User: How does this starting design, a 77-residue minibinder, sit on its target, a putative non-specific serine/threonine protein kinase from Pentapetalae, or possibly one domain of it?

Starting design: DQEEVLLNAIKLANAAQSSKFDKSLKKFKKAAKKHGYEFSLEEIDEEEDDGVKDFLLSFGSKEEGNKFSPTLKYKKN

Target: MAATCLTMAAPQTNITIYQYALLALKARITSDPRNLIFTNWSTTTPICNWVGVTCGARHLRAATLNLSYFGLACTIPPKLGNLSFLVDLDITNNNFHRFLPQELACLRRLKLISLGYNKFTGMFPA

Modelled complex:
């Protein structure tokens, strides 16, 4: 299915869209052995203070998502493609599995994407 | 421009453990060349499993110096 980037570009920002995207990721976690996400990603704190999340200095939106070496067992939600200001995505060395949703192509500012050393099997695993 | 190249990179990664990998790689190469993207595919030594190889796909635009470095896990048939 083609990416549907057009409808997600509300440029001024409903900040809750970015929070929802990250909470969708949190909801996909089945194992967080270092207790880095389950205990830290709480709606009582701003997403810019969440471990692994770094916000841009000017726009204050998530610009870097770095969960490398967290040991997470997880799948990637399509809503992650709503992080429209994301420049760096690094989930290297985890137990992410299944497939990469095509909605990730909506991340038009992305400069670095690192997905290595995971358990992705793709759309049609053999 | 970037959207098409990234979409095909995602499709390639999703085909990494399937018989469709070579076809997907051809499509990615075509999209990258069409939009002026450079790329490399580099085997990563990993002793996790026989017949399964990890590859690092790197690509970016000459003009902007962008770099996308998804790592693929490729299973030999």
């Amino acid at each position: 299915m083609a990416a549907t980037c057009l409808t997600m570009a509300a440029p001024q920002t409903n900040i809750t869209i970015y929070q929802y995207a990250l909470l969708a990721l949190k909801a996909r976690i089945t194992s967080d052995p270092r207790n880095l996400i389950f205990t830290n990603w709480s709606t009582t704190t701003p997403i810019c203070n969440w471990v692994g999340v770094t916000c841009g200095a000017r726009h204050l939106r998530a610009a870097t998502l770095n969960l490398s070496y967290f040991g997470l067992a997880c799948t990637i939600p399509p809503k992650l493609g709503n992080l429209s200001f994301l420049v760096d995505l690094d989930i290297t060395n985890n137990n992410f599995h299944r497939f990469l949703p095509q909605e990730l192509a909506c991340l038009r500012r992305l400069k670095l994407i690192s997905l290595g050393y995971n358990k992705f099997t793709g759309m049609f695993p053999a | 421009d970037q959207e098409e190249v990234l979409l095909n990179a995602i499709k390639l990664a999703n085909a990494a453990q399937s018989s469709k990998f070579d076809k997907s790689l051809k499509k990615f190469k075509k999209a990258a060349k069409k939009h002026g993207y450079e790329f490399s595919l580099e085997e990563i030594d990993e002793e996790e499993d026989d017949g399964v190889k990890d590859f690092l796909l790197s690509f970016g635009s000459k003009e902007e110096g962008n770099k996308f470095s998804p790592t693929l896990k490729y299973k030999k048939n």

Model: It uses a helix and a strand. On the binder's first helix, E3, L6, L7 and I10 gather around target A105. Binder Q2 hydrogen-bonds to the backbone of target L107, R108 and L110, while N14 sits against target F99 and L100. The binder's third strand pairs with the backbone of target K111 and I113.

These structures and all outcomes are computed, not measured: each effect comes from comparing how predicted interfaces score.

User: What happens with N14→Q/S18→W?

Model: Binder N14 rests on target F99 and L100 and hydrogen-bonds to the backbone of L100 and M123; loop residue S18 grazes target F124. The mutant ranks far worse than the start, with no reliably predicted pose. The longer glutamine may misplace an amide, but the bulky tryptophan could also be responsible.

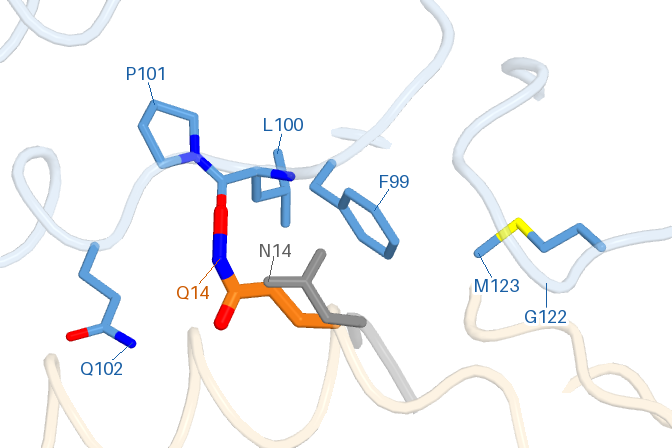
N14→Q near target F99, L100 and M123, with the old side chain gray, the new one orange and target residues blue. Throughout, dashed lines are the polar contacts of just the one model drawn; the description keeps to bonds found in a majority of the models.

User: And N14→Y alone?

Model: This replaces the same small amide beside target F99, L100 and M123. It is far inferior by the score, and the binder cannot be placed with confidence. An aromatic ring probably fits poorly where asparagine approaches the target backbone so closely.

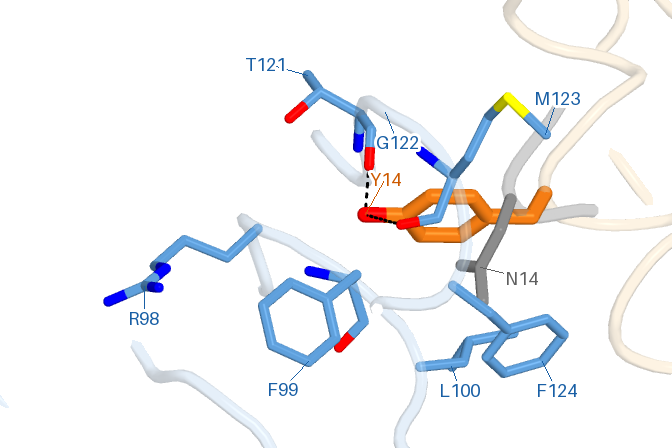
N14→Y among target F99, L100, M123 and F124.

User: What about Q2→E?

Model: Binder Q2, early in the first helix, bonds to the backbone of target L107, R108 and L110. The mutant ranks worse. E2 only brushes target R108, and binder E3 leaves target A105. Glutamate lacks glutamine's hydrogen-bond donor, which backbone carbonyls here likely need.

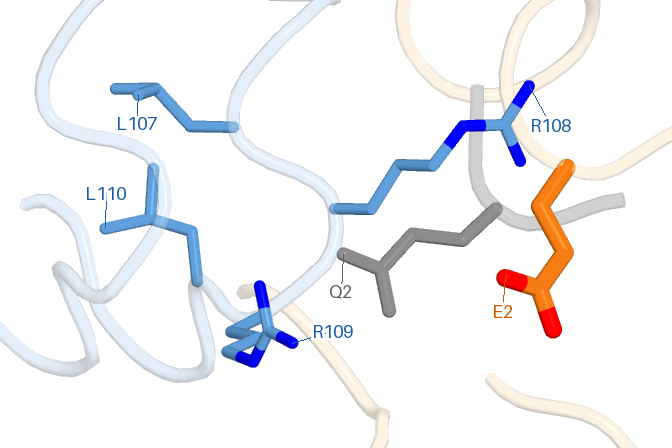
Q2→E beside target L107, R108 and L110.

User: How does F68→K fare?

Model: Binder F68, on the third strand, lies against target L110, K111 and I113. Lysine is inferior by the score, so the start remains the running best. K68 makes only glancing contact with target L110 and K111. A positive charge probably suits neither the nonpolar patch nor the neighboring lysine.

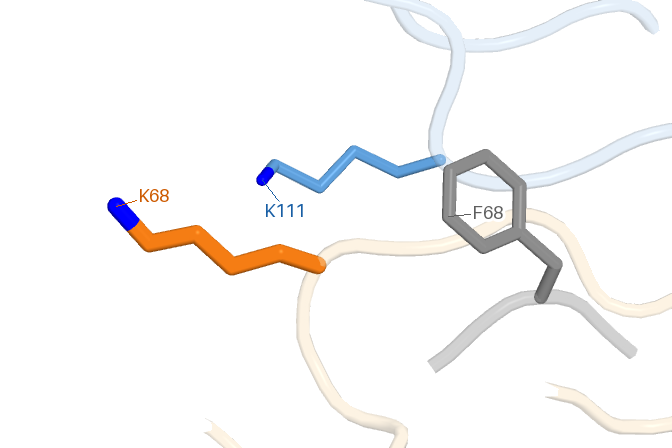
F68→K near target K111, with the old binder laid onto the new pose.

User: What does D49→E/P70→M do?

Model: Binder D49, in a loop, has no lasting target contact, and P70, in the third strand, just reaches target L115. The pair ranks better and becomes the running best. M70 now packs against target L115, while E49 stays uninvolved. Binder E64, S69 and T71 gain hydrogen bonds to target K111, L115 and Y117, respectively. Replacing proline plausibly lets the strand pair more regularly, though neither edit is tested alone.

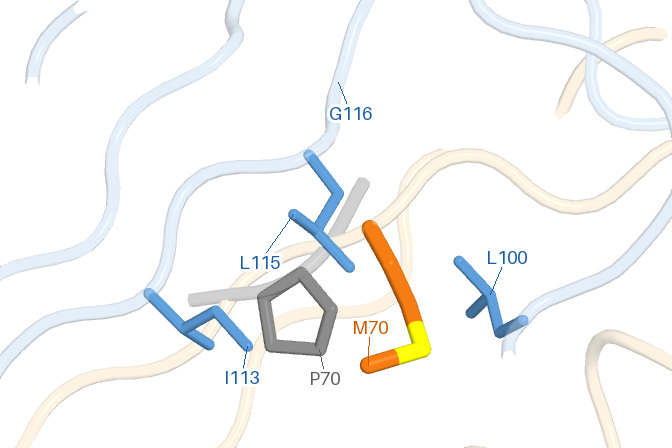
P70→M beside target L100, I113 and L115.

User: And S19→K?

Model: Binder S19 is a loop residue with no consistent partner on the target. The ranking is essentially unchanged, and the edit is not kept. K19 finds no partner either. Elsewhere, binder E3 gains contact with target C5, and binder F68 loses target K111.

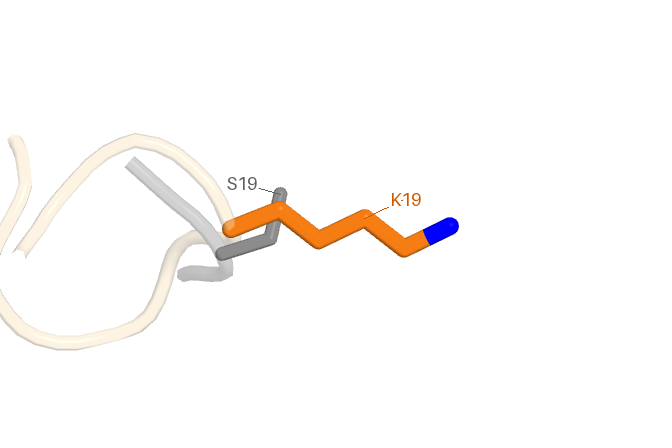
S19→K, with no target residue near enough to draw.

User: What comes of E3→V/N14→Y?

Model: In the first helix, E3 touches target A105, while N14 nestles against target F99, L100 and M123. This mutant ranks far below the running best and yields no trustworthy pose. Tyrosine alone is already damaging, so it may explain the result; valine's share is unknown.

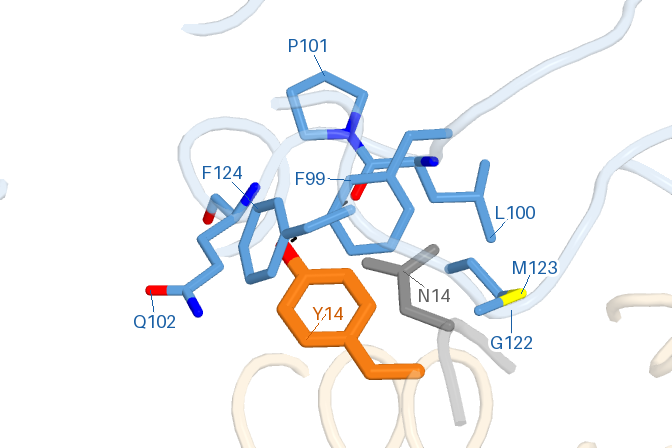
N14→Y near target F99, L100 and M123.

User: How about N77→Q?

Model: N77 ends the binder chain and makes no stable target contact. The mutant is superior by the score, so Q77 joins E49 and M70 in the running best. Glutamine also stays off the target, and binder F68 loses its packing on target K111. The contacts do not explain the gain.

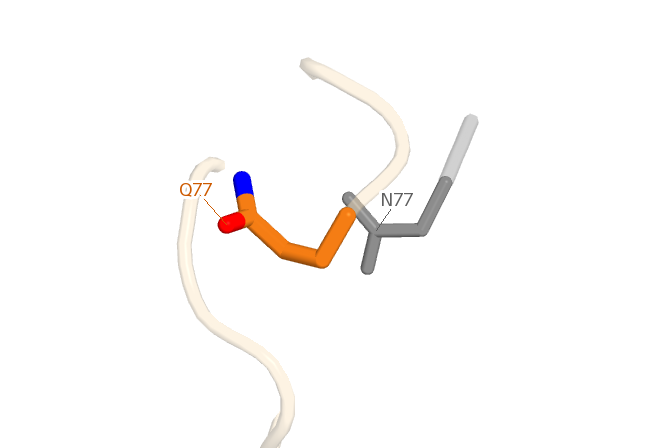
N77→Q, with no target residue within drawing range.

User: What happens with F68→I?

Model: Binder F68 now lies on target L110, L112 and I113. Isoleucine ranks about level, and phenylalanine stays. I68 packs against target K111 instead. Binder Q2, Q17 and S69 gain hydrogen bonds to the target backbone, while I10, N14 and I44 lose some packing. Given the lysine result, nonpolar character may matter more here than the ring.

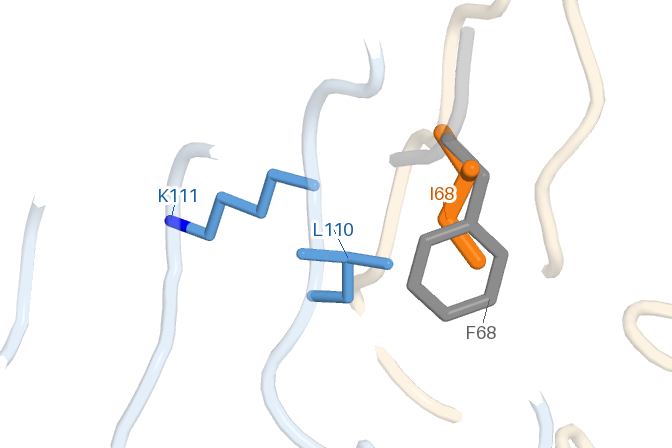
F68→I by target L110 and K111, with the old binder overlaid on the new pose.

User: What does N14→Y do on this running best?

Model: Binder N14 touches target F99, L100 and G122 and bonds to the backbone of L100 and M123. The edit is expected to reduce affinity greatly. Y14 keeps its contacts with target F99 and L100 and reaches F124 and P125, but the M123 bond disappears, and binder I10 leaves target L104 and A105. The ring seems to lever the helix out of position.

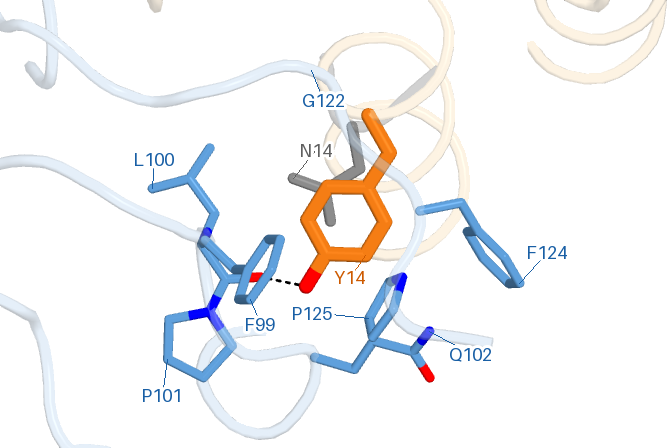
N14→Y among target F99, L100, F124 and P125.

User: And L6→K?

Model: Binder L6, in the first helix, covers target A105. The mutant ranks far worse. K6 still touches A105 and adds hydrogen bonds to the backbone of target A105 and L107. However, binder Q2 loses its bond to target L110, and binder E3 and N14 lose packing. The new bonds apparently cannot repay the cost of placing a charge here and unsettling the helix.

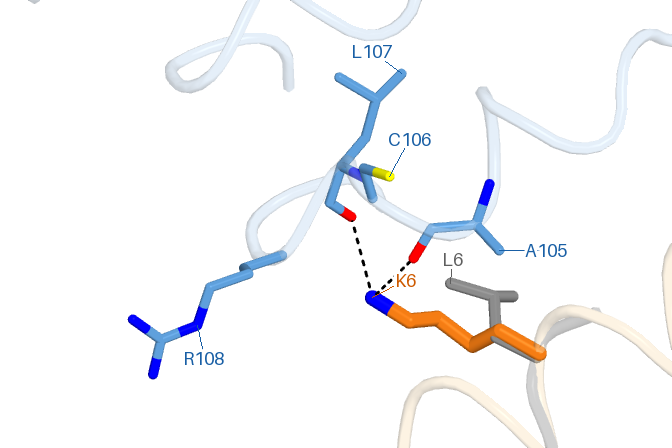
L6→K near target A105 and L107, with the old binder superposed on the new pose.

User: How does G65→K/T71→I compare?

Model: Both sit on the third strand, where G65 skims target K111 and T71 bonds to the backbone of target Y117. The pair is far inferior by the score. K65 still only skims K111, I71 grazes target G116 and Y117, and binder K67 loses its backbone bond to target I113. Binder N14 and I44 also lose packing. Removing threonine's hydroxyl may hurt, as may putting lysine near lysine; the effects cannot be separated.

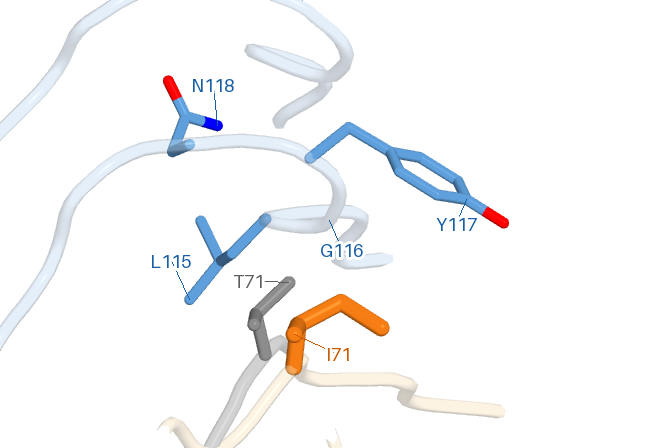
T71→I beside target G116, Y117 and N118.

User: What about I44→G?

Model: Binder I44 reaches from a loop to target Y117. The score hardly moves, and the edit is not carried forward. G44 gives up that contact, and binder K73 loses target F120, suggesting that this peripheral packing contributes little.

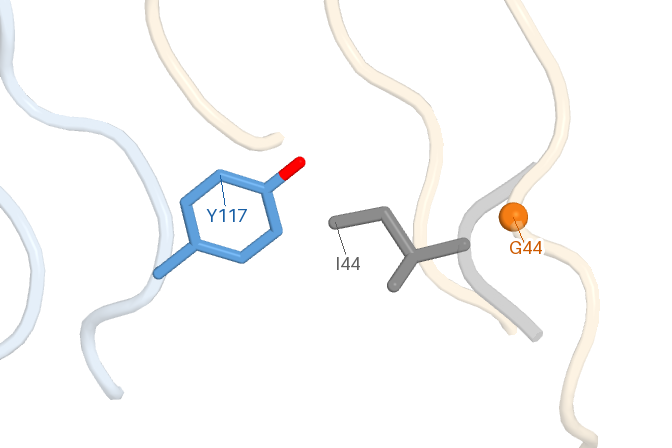
I44→G next to target Y117.

User: And N14→Y/F68→L?

Model: Binder N14 engages target F99, L100, G122 and M123, while F68 covers target L110, L112 and I113. A large reduction in affinity is expected. Y14 again reaches target F124 and P125 without the M123 bond, L68 has no persistent contact, and binder I10, I44 and K73 lose packing. Tyrosine could account for the drop, so leucine cannot be judged separately.

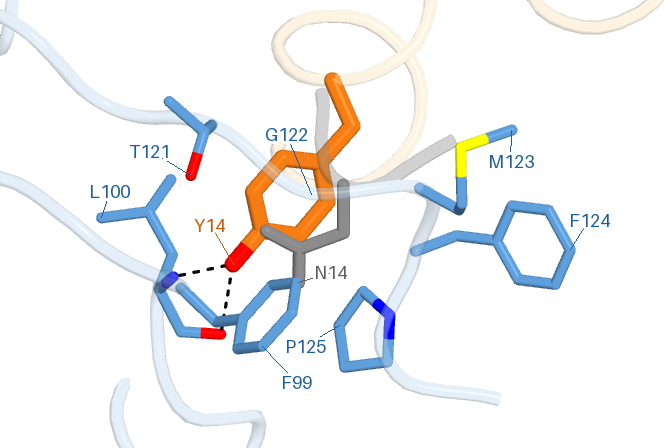
N14→Y near target F99, L100, F124 and P125.

User: What does T71→D do?

Model: Binder T71 hydrogen-bonds from the third strand to the backbone of target Y117. Aspartate is expected to enhance affinity and enters the running best. D71 keeps that bond, adds one to the backbone of target N118 and rests on G116. Binder L56 gains target Y117, although binder N14 and K73 shed some packing. A compact carboxylate likely suits the backbone NH groups of this target loop.

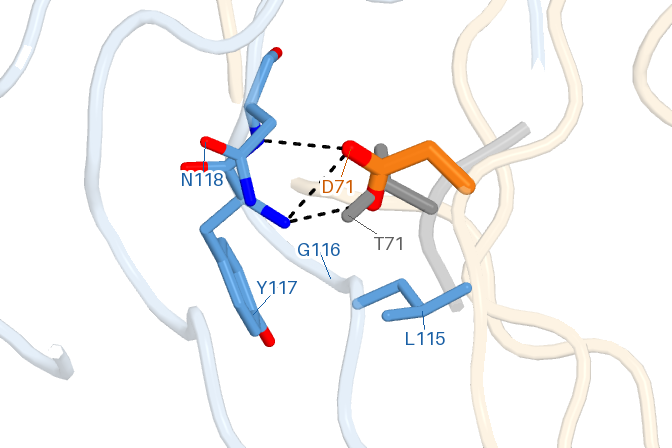
T71→D beside target G116, Y117 and N118.

User: How about E43→L?

Model: Binder E43, on the first strand, does not engage the target. The mutant ranks about the same and is set aside. L43 makes no steady contact either, which probably explains the indifference.

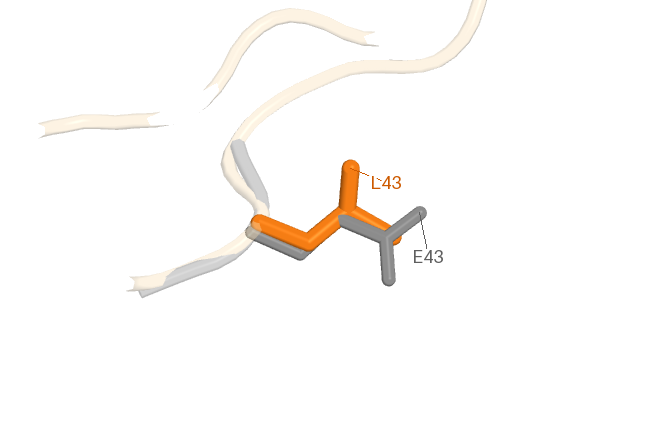
E43→L, with no target residue close enough to show.

User: What happens with A16→V/D71→Y?

Model: Binder A16, in a loop, lightly touches target T121 and G122; D71 bonds to the backbone of target Y117 and N118. The mutant ranks far worse. V16 loses contact. Y71 packs on target G116 and Y117 and bonds to Y117, but the N118 bond is gone, and binder N14, I44 and L56 lose packing. The ring may crowd this loop, though valine could contribute.

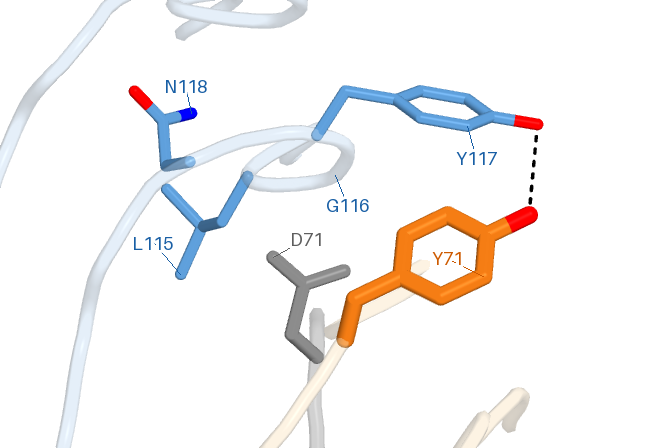
D71→Y by target G116, Y117 and N118.

User: And L25→F/E63→K?

Model: Binder L25, in the second helix, and E63, in a loop, both lack regular target contacts. The pair roughly ties with the running best and is not kept. Neither new side chain engages the target.

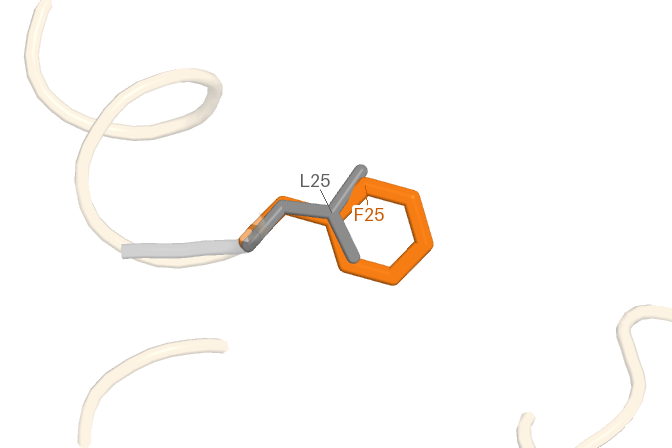
L25→F, with no target residue near enough to appear.

User: What about E63→K alone?

Model: The side chain of binder E63 has no steady partner across the interface. The ranking again holds level, so glutamate stays. K63 gains no contact, suggesting that charge here matters little.

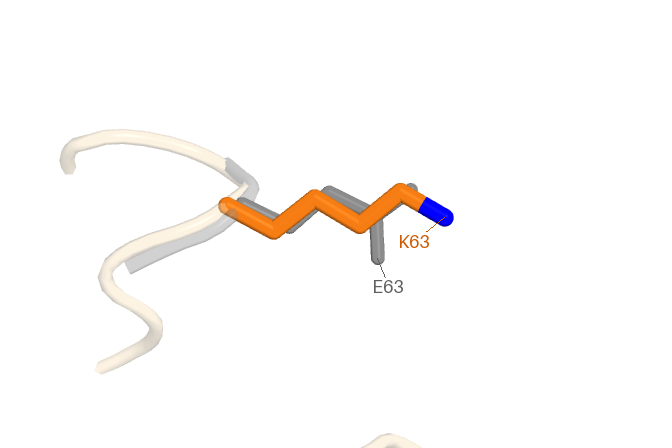
E63→K, with no target residue in drawing distance.

User: Which design is best overall?

Model: The one carrying D49→E/P70→M/T71→D/N77→Q. It ranks far better than the start, and its interface is predicted with confidence.

Final design: DQEEVLLNAIKLANAAQSSKFDKSLKKFKKAAKKHGYEFSLEEIDEEEEDGVKDFLLSFGSKEEGNKFSMDLKYKKQ

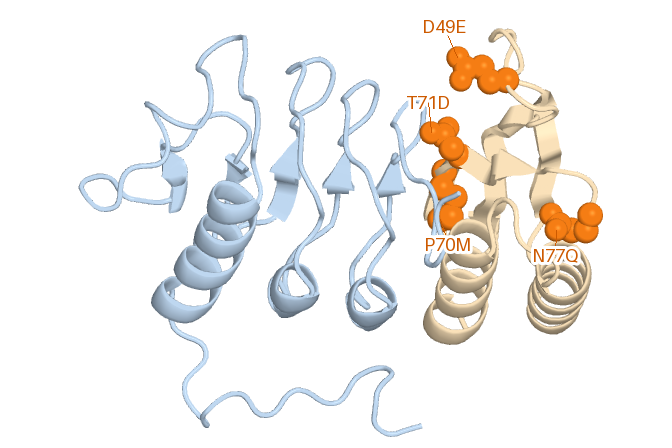
The whole final complex, with the target pale blue, the binder pale orange and side chains that differ from the start as orange spheres.

User: What does this target want from a binder?

Model: The predictions favor a helix with small or moderate-sized amides anchoring a nonpolar face. Binder Q2 bonds to the backbone of target L107 and L110, and N14 to that of target L100 and M123. Between them, binder L6, L7 and I10 cover the patch around target A105.

They also favor a strand whose K67 and S69 pair with the backbone of target K111, I113 and L115. Binder position 68 does well with phenylalanine or isoleucine, and 71 with aspartate facing the backbone of target Y117 and N118. Methionine at 70, against target L115, looks preferable to proline, though that evidence comes from a paired edit.

The predictions disfavor tyrosine at binder position 14, glutamate at 2 and lysine at 6 or 68. Isoleucine and tyrosine at 71 are suspect, but appear only alongside other edits. Positions 19, 25, 43, 44 and 63 tolerate the changes tried. Above all, the modelled results argue against adding a local contact at the expense of the existing hydrogen bonds to the target's backbone.